# Fitting a nanobody to a U-box surface

A surface that mixes hydrophobic and polar side chains sets a binder two tasks: it must shield nonpolar atoms from water, and it must leave nearby polar groups either solvated or hydrogen-bonded. The target here, a U-box domain-containing protein from Bdelloidea, presents such a mixture, with leucine, proline and tryptophan lying among threonine, histidine and charged residues.

Target sequence: MSSVDIQQYLICPLTLQLFNDPVTAEDGHTYERKAITEWITQHDTSPVTKKFLSINRLTPNCAIKDAVETFERQQAQRNIQSDVSIADANANG

Starting nanobody (VHH): EVQLVESGGGVVQPGRSLRLSCAASGFEIDFYAMHWVRQAPGKGLEWIGNILLLGTTNYNPSLKSLVTISRDDSTNTLYLQMNSLRAEDTAIYYCARGDPLLAYRYLDINYLDSWGKGTLVTVSS

Predicted complex (target, then binder):
């Protein structure tokens, strides 16, 4: 599976990494919790709208978190199945 | 008006170091992903690296040991430090701005929304 197959909303715009703890801020955007928390501590504002943004109003985005976990499990299962299939073929052959 | 102006280019000897600057106006650079891209004569654009809103840097693996990107938010200026310059580093060097909502597309330079005019670096004895 190539990087082109990764859905863009599974990646945090502040870190460019798959979400681990996605939260939706009052500006309506979803960020990695540690990243947006660090940003607000430094700027007190949305990185997008530049308007005030409170650290106290970060709401977990469970749908995105579940989607990332599903994606990662599918990747791990494919890697394990591929390795097992190769080993089984060698053992039979 | 969004403007990016690169400077610091010129002719340098191989093995020397050079620091390029990119002065930004019309926006605050720490609110965007900022990128360096170069184009060698007769070649396509080559992404060098970026610095993200929180200061994390990412680099083209082939250039990682030779370059450092930094910024100074108080002067609204992006920097590219290049070390151990080689003849193949001769290129026009551009700075470019990436929308933070589209920063995940930094590998596709066609989505960078504002570019400077570039500064020429010639590595020649």
């Amino acid at each position: 599976m190539s990087s082109v197959d990764i859905q863009q909303y599974l990646i945090c715009p502040l870190t460019l990494q798959l979400f681990n703890d996605p939260v939706t801020a009052e500006d309506g955007h979803t960020y990695e919790r540690k990243a947006i928390t660090e940003w607000i501590t430094q700027h007190d504002t949305s990185p997008v709208t530049k308007k005030f943004l409170s650290i106290n109003r970060l709401t977990p985005n469970c749908a995105i978190k579940d989607a990332v976990e599903t994606f990662e499990r599918q990747q791990a299962q494919r890697n394990i199945q591929s390795d097992v299939s190769i080993a089984d073929a060698n053992a039979n052959g | 008006e969004v403007q990016l102006v690169e400077s610091g280019g010129g002719v340098v000897q191989p093995g020397r170091s050079l620091r390029l600057s990119c002065a930004a106006s019309g926006f605050e650079i720490d609110f965007y992903a900022m990128h360096w891209v170069r184009q060698a004569p007769g070649k396509g654009l080559e992404w060098i690296g970026n610095i993200l809103l929180l200061g994390t840097t990412n680099y083209n693996p082939s250039l990682k040991s030779l370059v450092t990107i930094s910024r100074d938010d108080s002067t609204n200026t992006l920097y590219l430090q290049m070390n151990s310059l080689r003849a193949e580093d001769t290129a026009i060097y551009y700075c470019a701005r990436g929308d933070p909502l589209l920063a995940y597309r930094y590998l596709d330079i066609n989505y960078l929304d504002s570019w400077g005019k570039g500064t020429l670096v010639t590595v020649s004895s």

Residues are numbered sequentially along each chain, without an antibody numbering scheme. All structures and binding changes are computational predictions, unconfirmed by measurement.

The starting nanobody meets the target through its three binding loops, CDR1, CDR2 and CDR3. Each variant is made from, and compared with, the best design so far, called the parent. Mutations always refer to the binder.

## Y106I

Replacing CDR3 Tyr106 with isoleucine leaves predicted binding essentially unchanged. The tyrosine rests against target Leu16, whereas the shorter isoleucine finds no lasting partner. That contact appears dispensable, perhaps because binder Leu52 and Ala103 also cover Leu16. The starting design remains the parent.

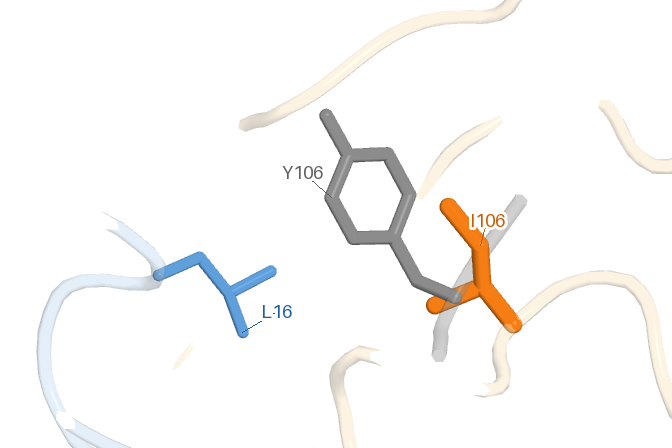
Y106I beside target Leu16, with the old side chain in gray, the new one in orange and the target in blue. Throughout, dashed lines are the polar contacts of just the one model drawn; some don't hold up in repeat predictions, and the text doesn't count them.

## F31L and P100D

The combination of F31L in CDR1 and P100D in CDR3 is computed to be strongly unfavorable. In the parent, Phe31 lies against target Trp39, His43, Pro47 and Lys50, while Pro100 grazes target Pro13 and Pro47. The variant cannot be placed reliably and is dropped. Either losing the aromatic ring or bringing a charge near nonpolar prolines could be responsible.

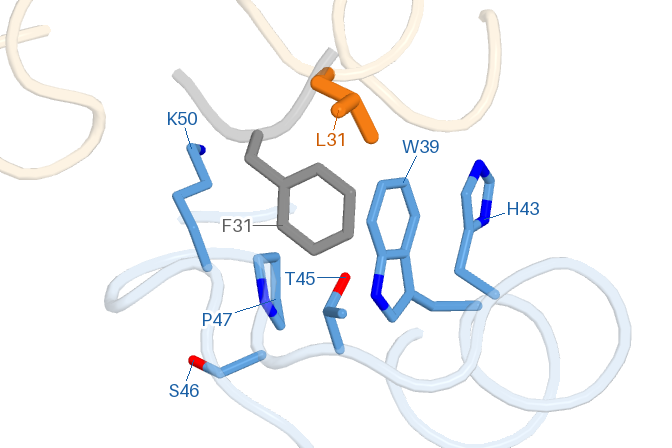
F31L with target Trp39, His43, Pro47 and Lys50.

## L52V

With valine in place of CDR2 Leu52, predicted affinity is much lower. Leucine contacts the target loop residues Thr15 and Leu16, but the variant has no dependable binding geometry. Valine is shorter and branches closer to the backbone, so it may fail to reach this loop despite being hydrophobic. Leu52 stays.

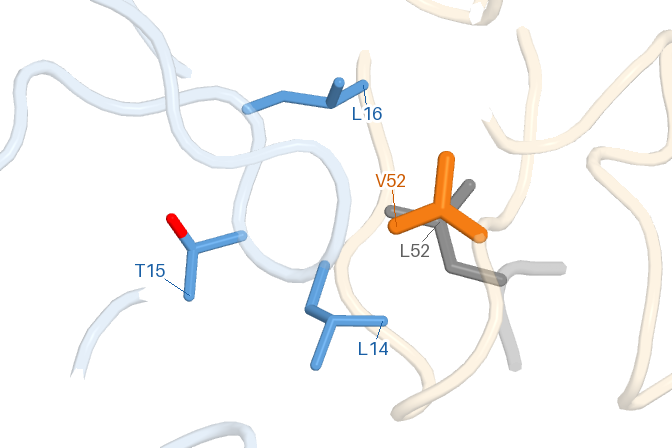
L52V beside target Leu14, Thr15 and Leu16.

## F31Y and R105S

Pairing F31Y in CDR1 with R105S in CDR3 improves predicted binding. Binder Tyr31 keeps the ring contacts with target Trp39, His43, Pro47 and Lys50 and adds a hydrogen bond to target Thr45. Neither arginine nor serine at position 105 engages the target consistently. The added hydroxyl is a plausible explanation, although this variant cannot separate the mutations. Both pass into the new parent.

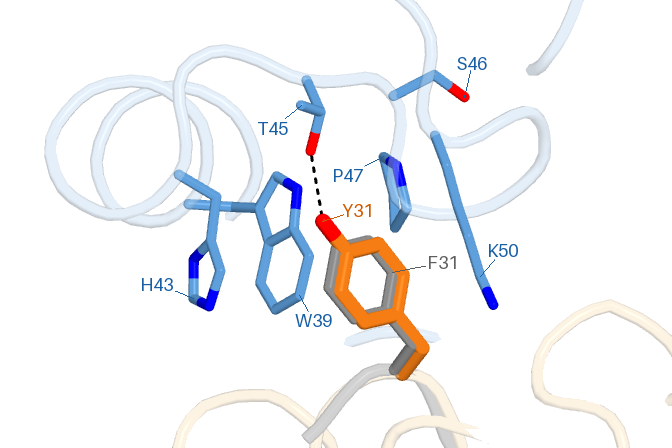
F31Y with target Trp39, His43, Thr45, Pro47 and Lys50.

## L54M

The predicted effect of methionine at CDR2 position 54 is strongly negative. The parent's Leu54 sits against Ala35, Glu38 and Trp39 on a target helix, and the variant yields no trustworthy complex. Methionine is similar in size but unbranched and more flexible, so it may cost more to hold in place. The parent is kept.

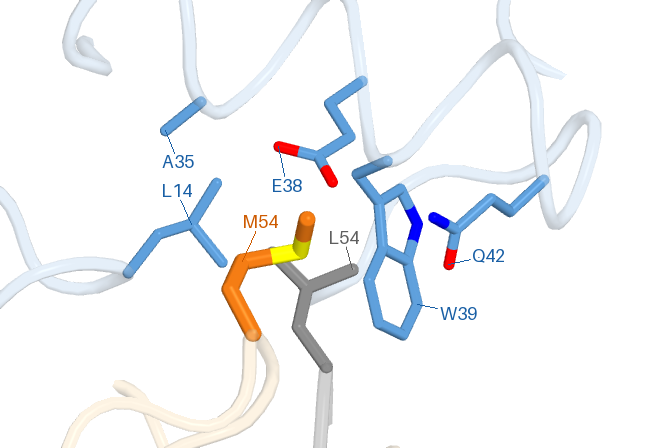
L54M near target Ala35, Glu38 and Trp39.

## L54W

Tryptophan at the same position greatly reduces predicted binding. No reliable arrangement replaces the fit of leucine against target Ala35, Glu38 and Trp39. An indole ring offers more nonpolar surface, but it is rigid and probably too bulky for the space beside the helix. The mutation is discarded.

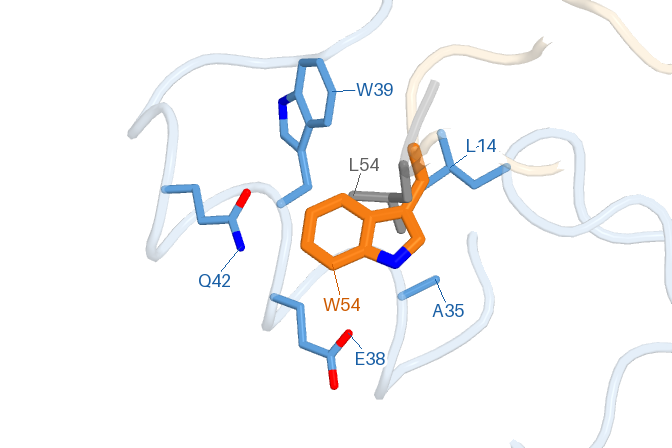
L54W near target Ala35, Glu38 and Trp39.

## Y31S

Shrinking binder Tyr31 to serine is computed to be highly unfavorable, and the variant's position on the target becomes uncertain. Serine retains a hydroxyl but has no ring to lay against target Trp39, His43, Pro47 and Lys50. It is also probably too short to reach target Thr45. Tyr31 is retained.

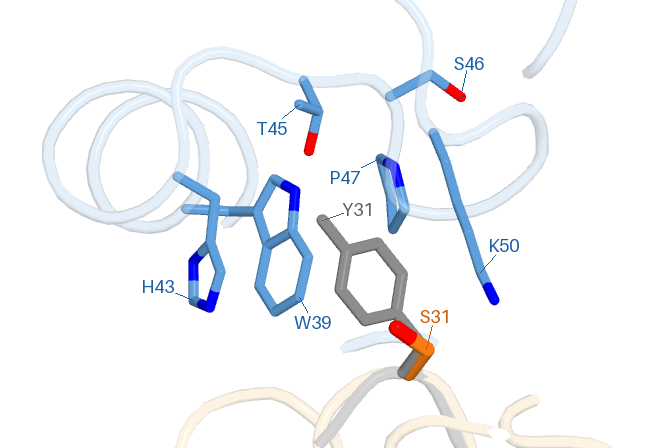
Y31S laid onto the parent's pose, with target Trp39, His43, Thr45 and Pro47.

## L54K

Predicted affinity is far lower when lysine replaces binder Leu54. Although lysine could in principle pair with target Glu38, no credible bound structure emerges. Leucine also covers target Ala35 and Trp39, and moving a charge out of water into these surroundings is likely to be costly. The parent stands.

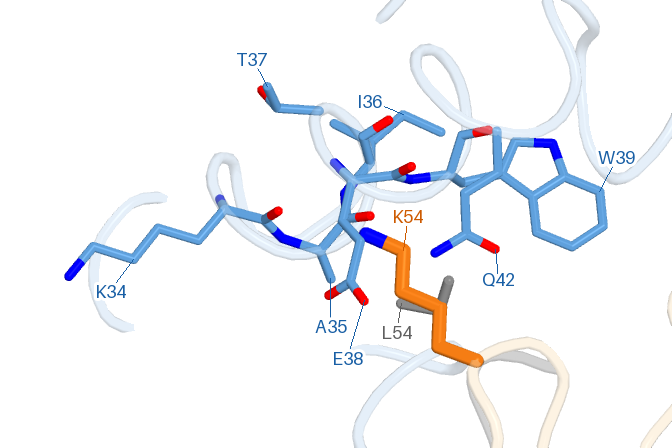
L54K laid onto the parent's pose, with target Ala35, Glu38 and Trp39.

## P100V

Changing CDR3 Pro100 to valine has a positive predicted effect. In the parent, proline only brushes target Pro13, whereas valine settles against target Val48. A small branched hydrocarbon suits this nonpolar loop surface, and removing the proline ring may also let the backbone adjust. The Val100 variant becomes the parent.

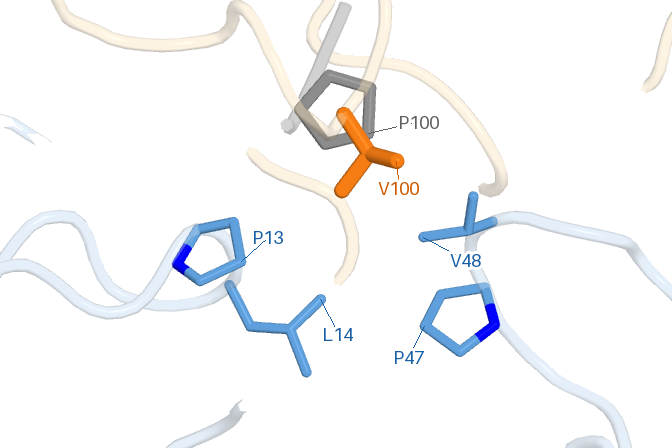
P100V among target Pro13, Leu14, Pro47 and Val48.

## L52V and L54K

Together, the CDR2 mutations L52V and L54K sharply reduce predicted binding. The parent's leucines contact target Thr15 and Leu16 and the helix bearing Trp39, while the variant has no well-defined placement. Each mutation was already strongly unfavorable alone in earlier predictions, and nothing suggests that one compensates for the other. Neither is kept.

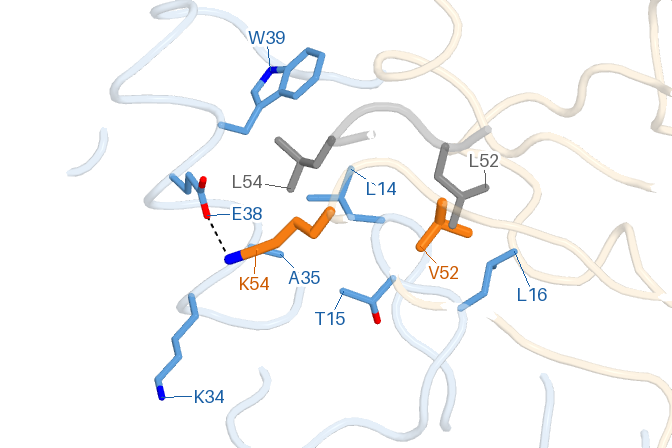
L52V and L54K with target Thr15, Leu16, Ala35, Glu38 and Trp39.

## Y31W and S105V

A variant carrying Y31W in CDR1 and S105V in CDR3 has much lower predicted affinity. Binder Trp31 still contacts target Trp39 and Lys50, and makes a backbone hydrogen bond to the latter, but it loses His43, Pro47 and the bond to Thr45. Binder Val105 skims target Gln8, and binder Tyr104 gains contact with target Pro13. A poor fit of the larger ring seems the likelier cause, though S105V may contribute. Both are set aside.

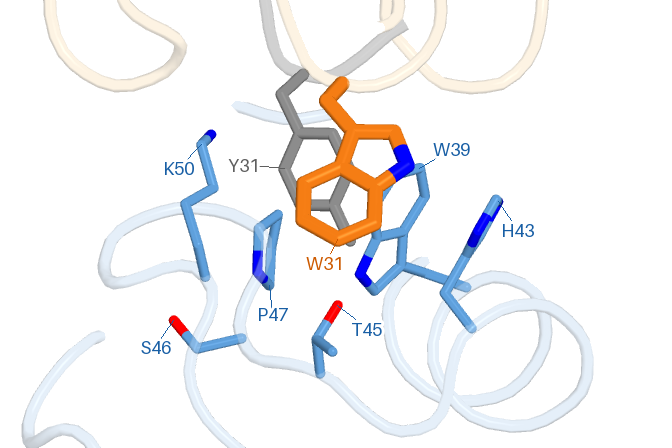
Y31W with target Trp39, His43, Thr45, Pro47 and Lys50.

## Y31F

Returning binder Tyr31 to phenylalanine is computed to be strongly unfavorable. The ring still meets target Trp39, His43 and Lys50, but the Thr45 hydrogen bond and the Pro47 contact disappear. Because only the hydroxyl is removed, this variant isolates its value in the current parent. It may both supply a polar interaction and hold the ring in position. Tyrosine stays.

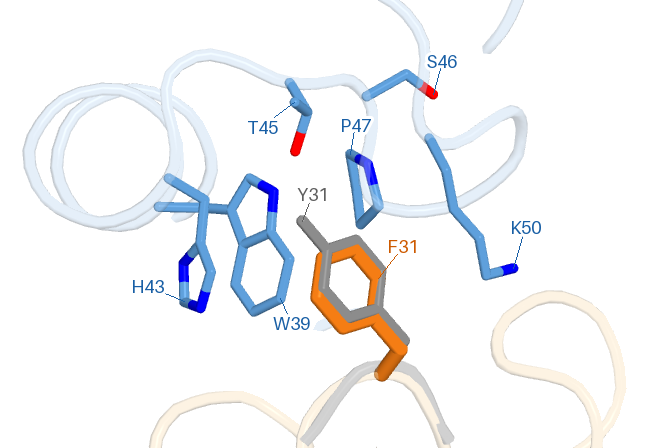
Y31F with target Trp39, His43, Thr45, Pro47 and Lys50.

## Y32Q and L101W

The predicted effect of Y32Q in CDR1 with L101W in CDR3 is negative. Binder Tyr32 hydrogen-bonds to target Lys50, while glutamine makes no persistent contact. Binder Leu101 lies against target His29 and Val48. Tryptophan keeps Val48 but exchanges His29 for Pro13, Pro47 and the target's own Tyr31, and binder Val100 shifts from target Val48 to Pro13. The lost hydrogen bond, the rearranged packing or both may outweigh the new contacts. The parent is unchanged.

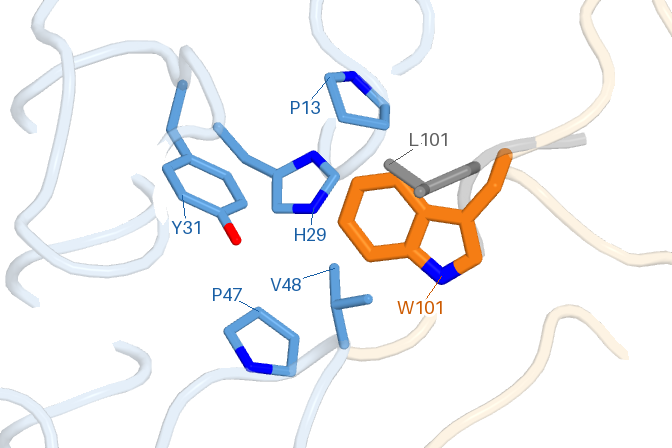
L101W among target Pro13, His29, Tyr31, Pro47 and Val48.

## L54V

Predicted binding is greatly reduced by valine at binder position 54. The shorter side chain contacts target Leu14 and gives up Ala35, Glu38 and Trp39. Taken with methionine, tryptophan and lysine, this suggests that the helix selects for the particular reach and shape of leucine, which is retained.

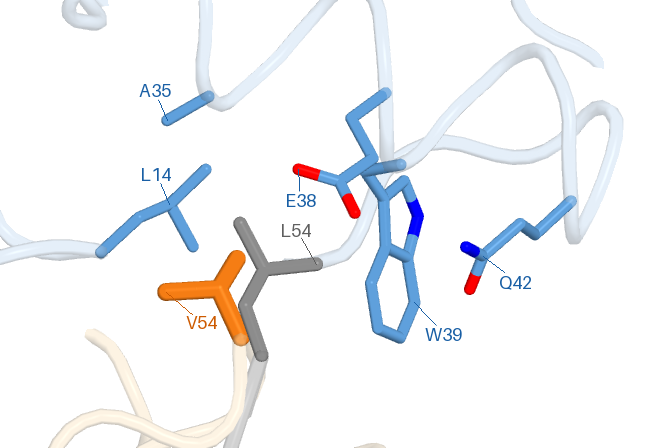
L54V near target Leu14, Ala35, Glu38 and Trp39.

## A33V

Predicted affinity is higher when valine replaces CDR1 Ala33. Neither residue has a stable contact with the target, so direct interactions do not explain the result. Elsewhere, binder Leu53 gains contact with target Pro47, and binder Val100 with target Pro13. The extra bulk may act within the nanobody to position neighboring loops. Val33 is carried forward in the new parent.

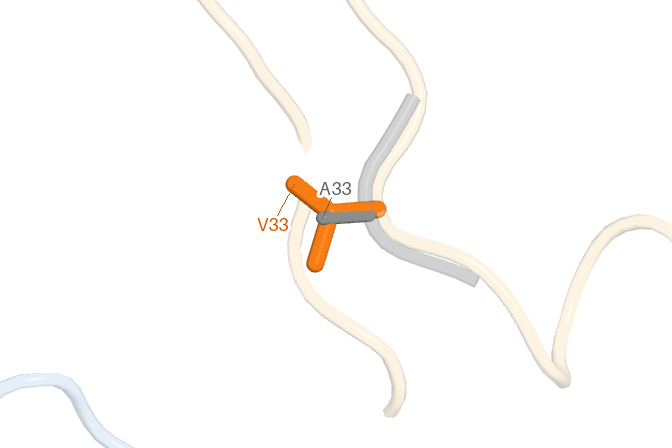
A33V, with no target residue close enough to be drawn.

## Y31L

Leucine in place of binder Tyr31 has a large negative predicted effect. It touches target Trp39 and forms a backbone hydrogen bond to Lys50, but the packing against His43, Pro47 and Lys50 is lost, as is the bond to Thr45. An aliphatic side chain apparently cannot span the site as the flat phenol does. The mutation is rejected.

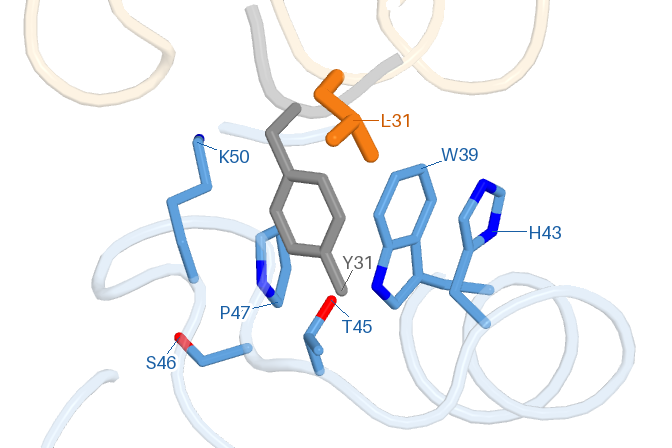
Y31L with target Trp39, His43, Thr45, Pro47 and Lys50.

## L54M with Val33 and Val100 present

In the current parent, L54M is computed to be unfavorable, though less severely than before. This time a bound structure is obtained, in which methionine keeps target Ala35, Glu38 and Trp39 and also reaches Leu14. The contacts alone do not explain the loss, which may reflect the cost of ordering a flexible chain. Leu54 remains.

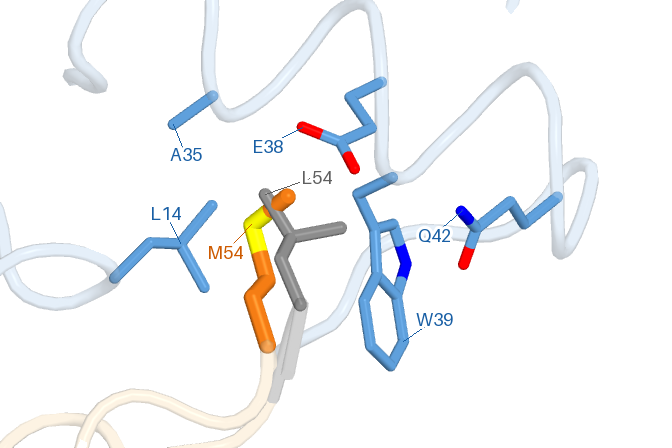
L54M near target Leu14, Ala35, Glu38 and Trp39.

## L53Y and L54F

Introducing both L53Y and L54F into CDR2 makes predicted affinity far lower. In the parent, Leu53 contacts target Leu14, Trp39 and Pro47, while Leu54 meets target Ala35, Glu38 and Trp39. The variant has no convincing bound orientation and is not kept. Adjacent aromatic rings may crowd Trp39, but their separate effects are unknown.

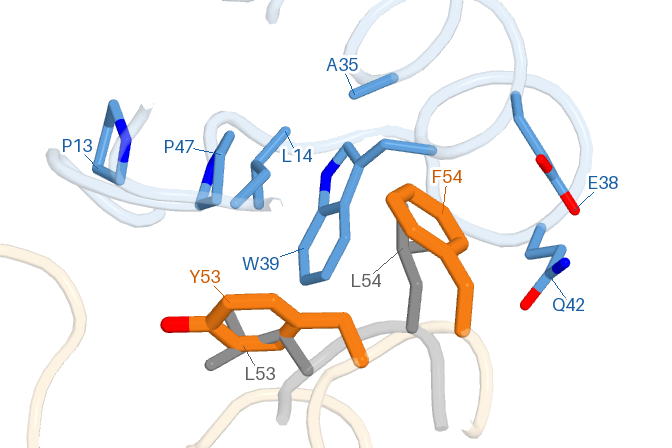
L53Y and L54F with target Leu14, Ala35, Glu38, Trp39 and Pro47.

## The design with F31Y, A33V, P100V and R105S

The best design of the series carries these four mutations. Its predicted binding is greatly improved over the start, and its interface is modelled with confidence.

Final sequence: EVQLVESGGGVVQPGRSLRLSCAASGFEIDYYVMHWVRQAPGKGLEWIGNILLLGTTNYNPSLKSLVTISRDDSTNTLYLQMNSLRAEDTAIYYCARGDVLLAYSYLDINYLDSWGKGTLVTVSS

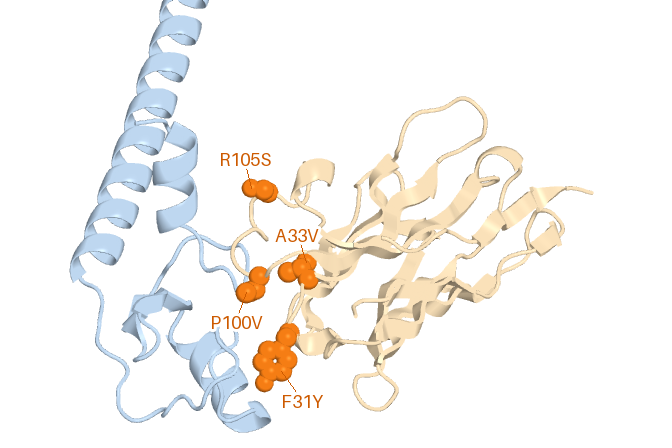
The whole final complex, with the target in pale blue, the binder in pale orange and the side chains that differ from the start as orange spheres.

## What this target wants from a binder

The predictions favor closely fitted packing around target Trp39, supported by hydrogen bonds. Binder position 31 calls for tyrosine, whose ring meets target Trp39, His43, Pro47 and Lys50 while its hydroxyl appears to anchor it at Thr45. In CDR2, leucine is preferred at position 52, against target Thr15 and Leu16, and at position 54, against the helix. Binder Leu53 completes this patch, although it is never varied alone.

In CDR3, the predictions favor valine over proline at position 100, facing target Pro13 and Val48, with binder Leu101 alongside. Valine is also preferred to alanine at binder position 33, probably as indirect support. Binder Asp30 and Tyr104 hydrogen-bond to target His43 and Gln7, respectively, but their importance is untested, and position 106 tolerates isoleucine.

The changes to avoid, according to the predictions, are removing the ring or hydroxyl of binder Tyr31, shortening Leu52, and placing a shorter, bulkier, more flexible or positively charged residue at position 54. At these positions, even a conservative substitution can carry a large predicted cost.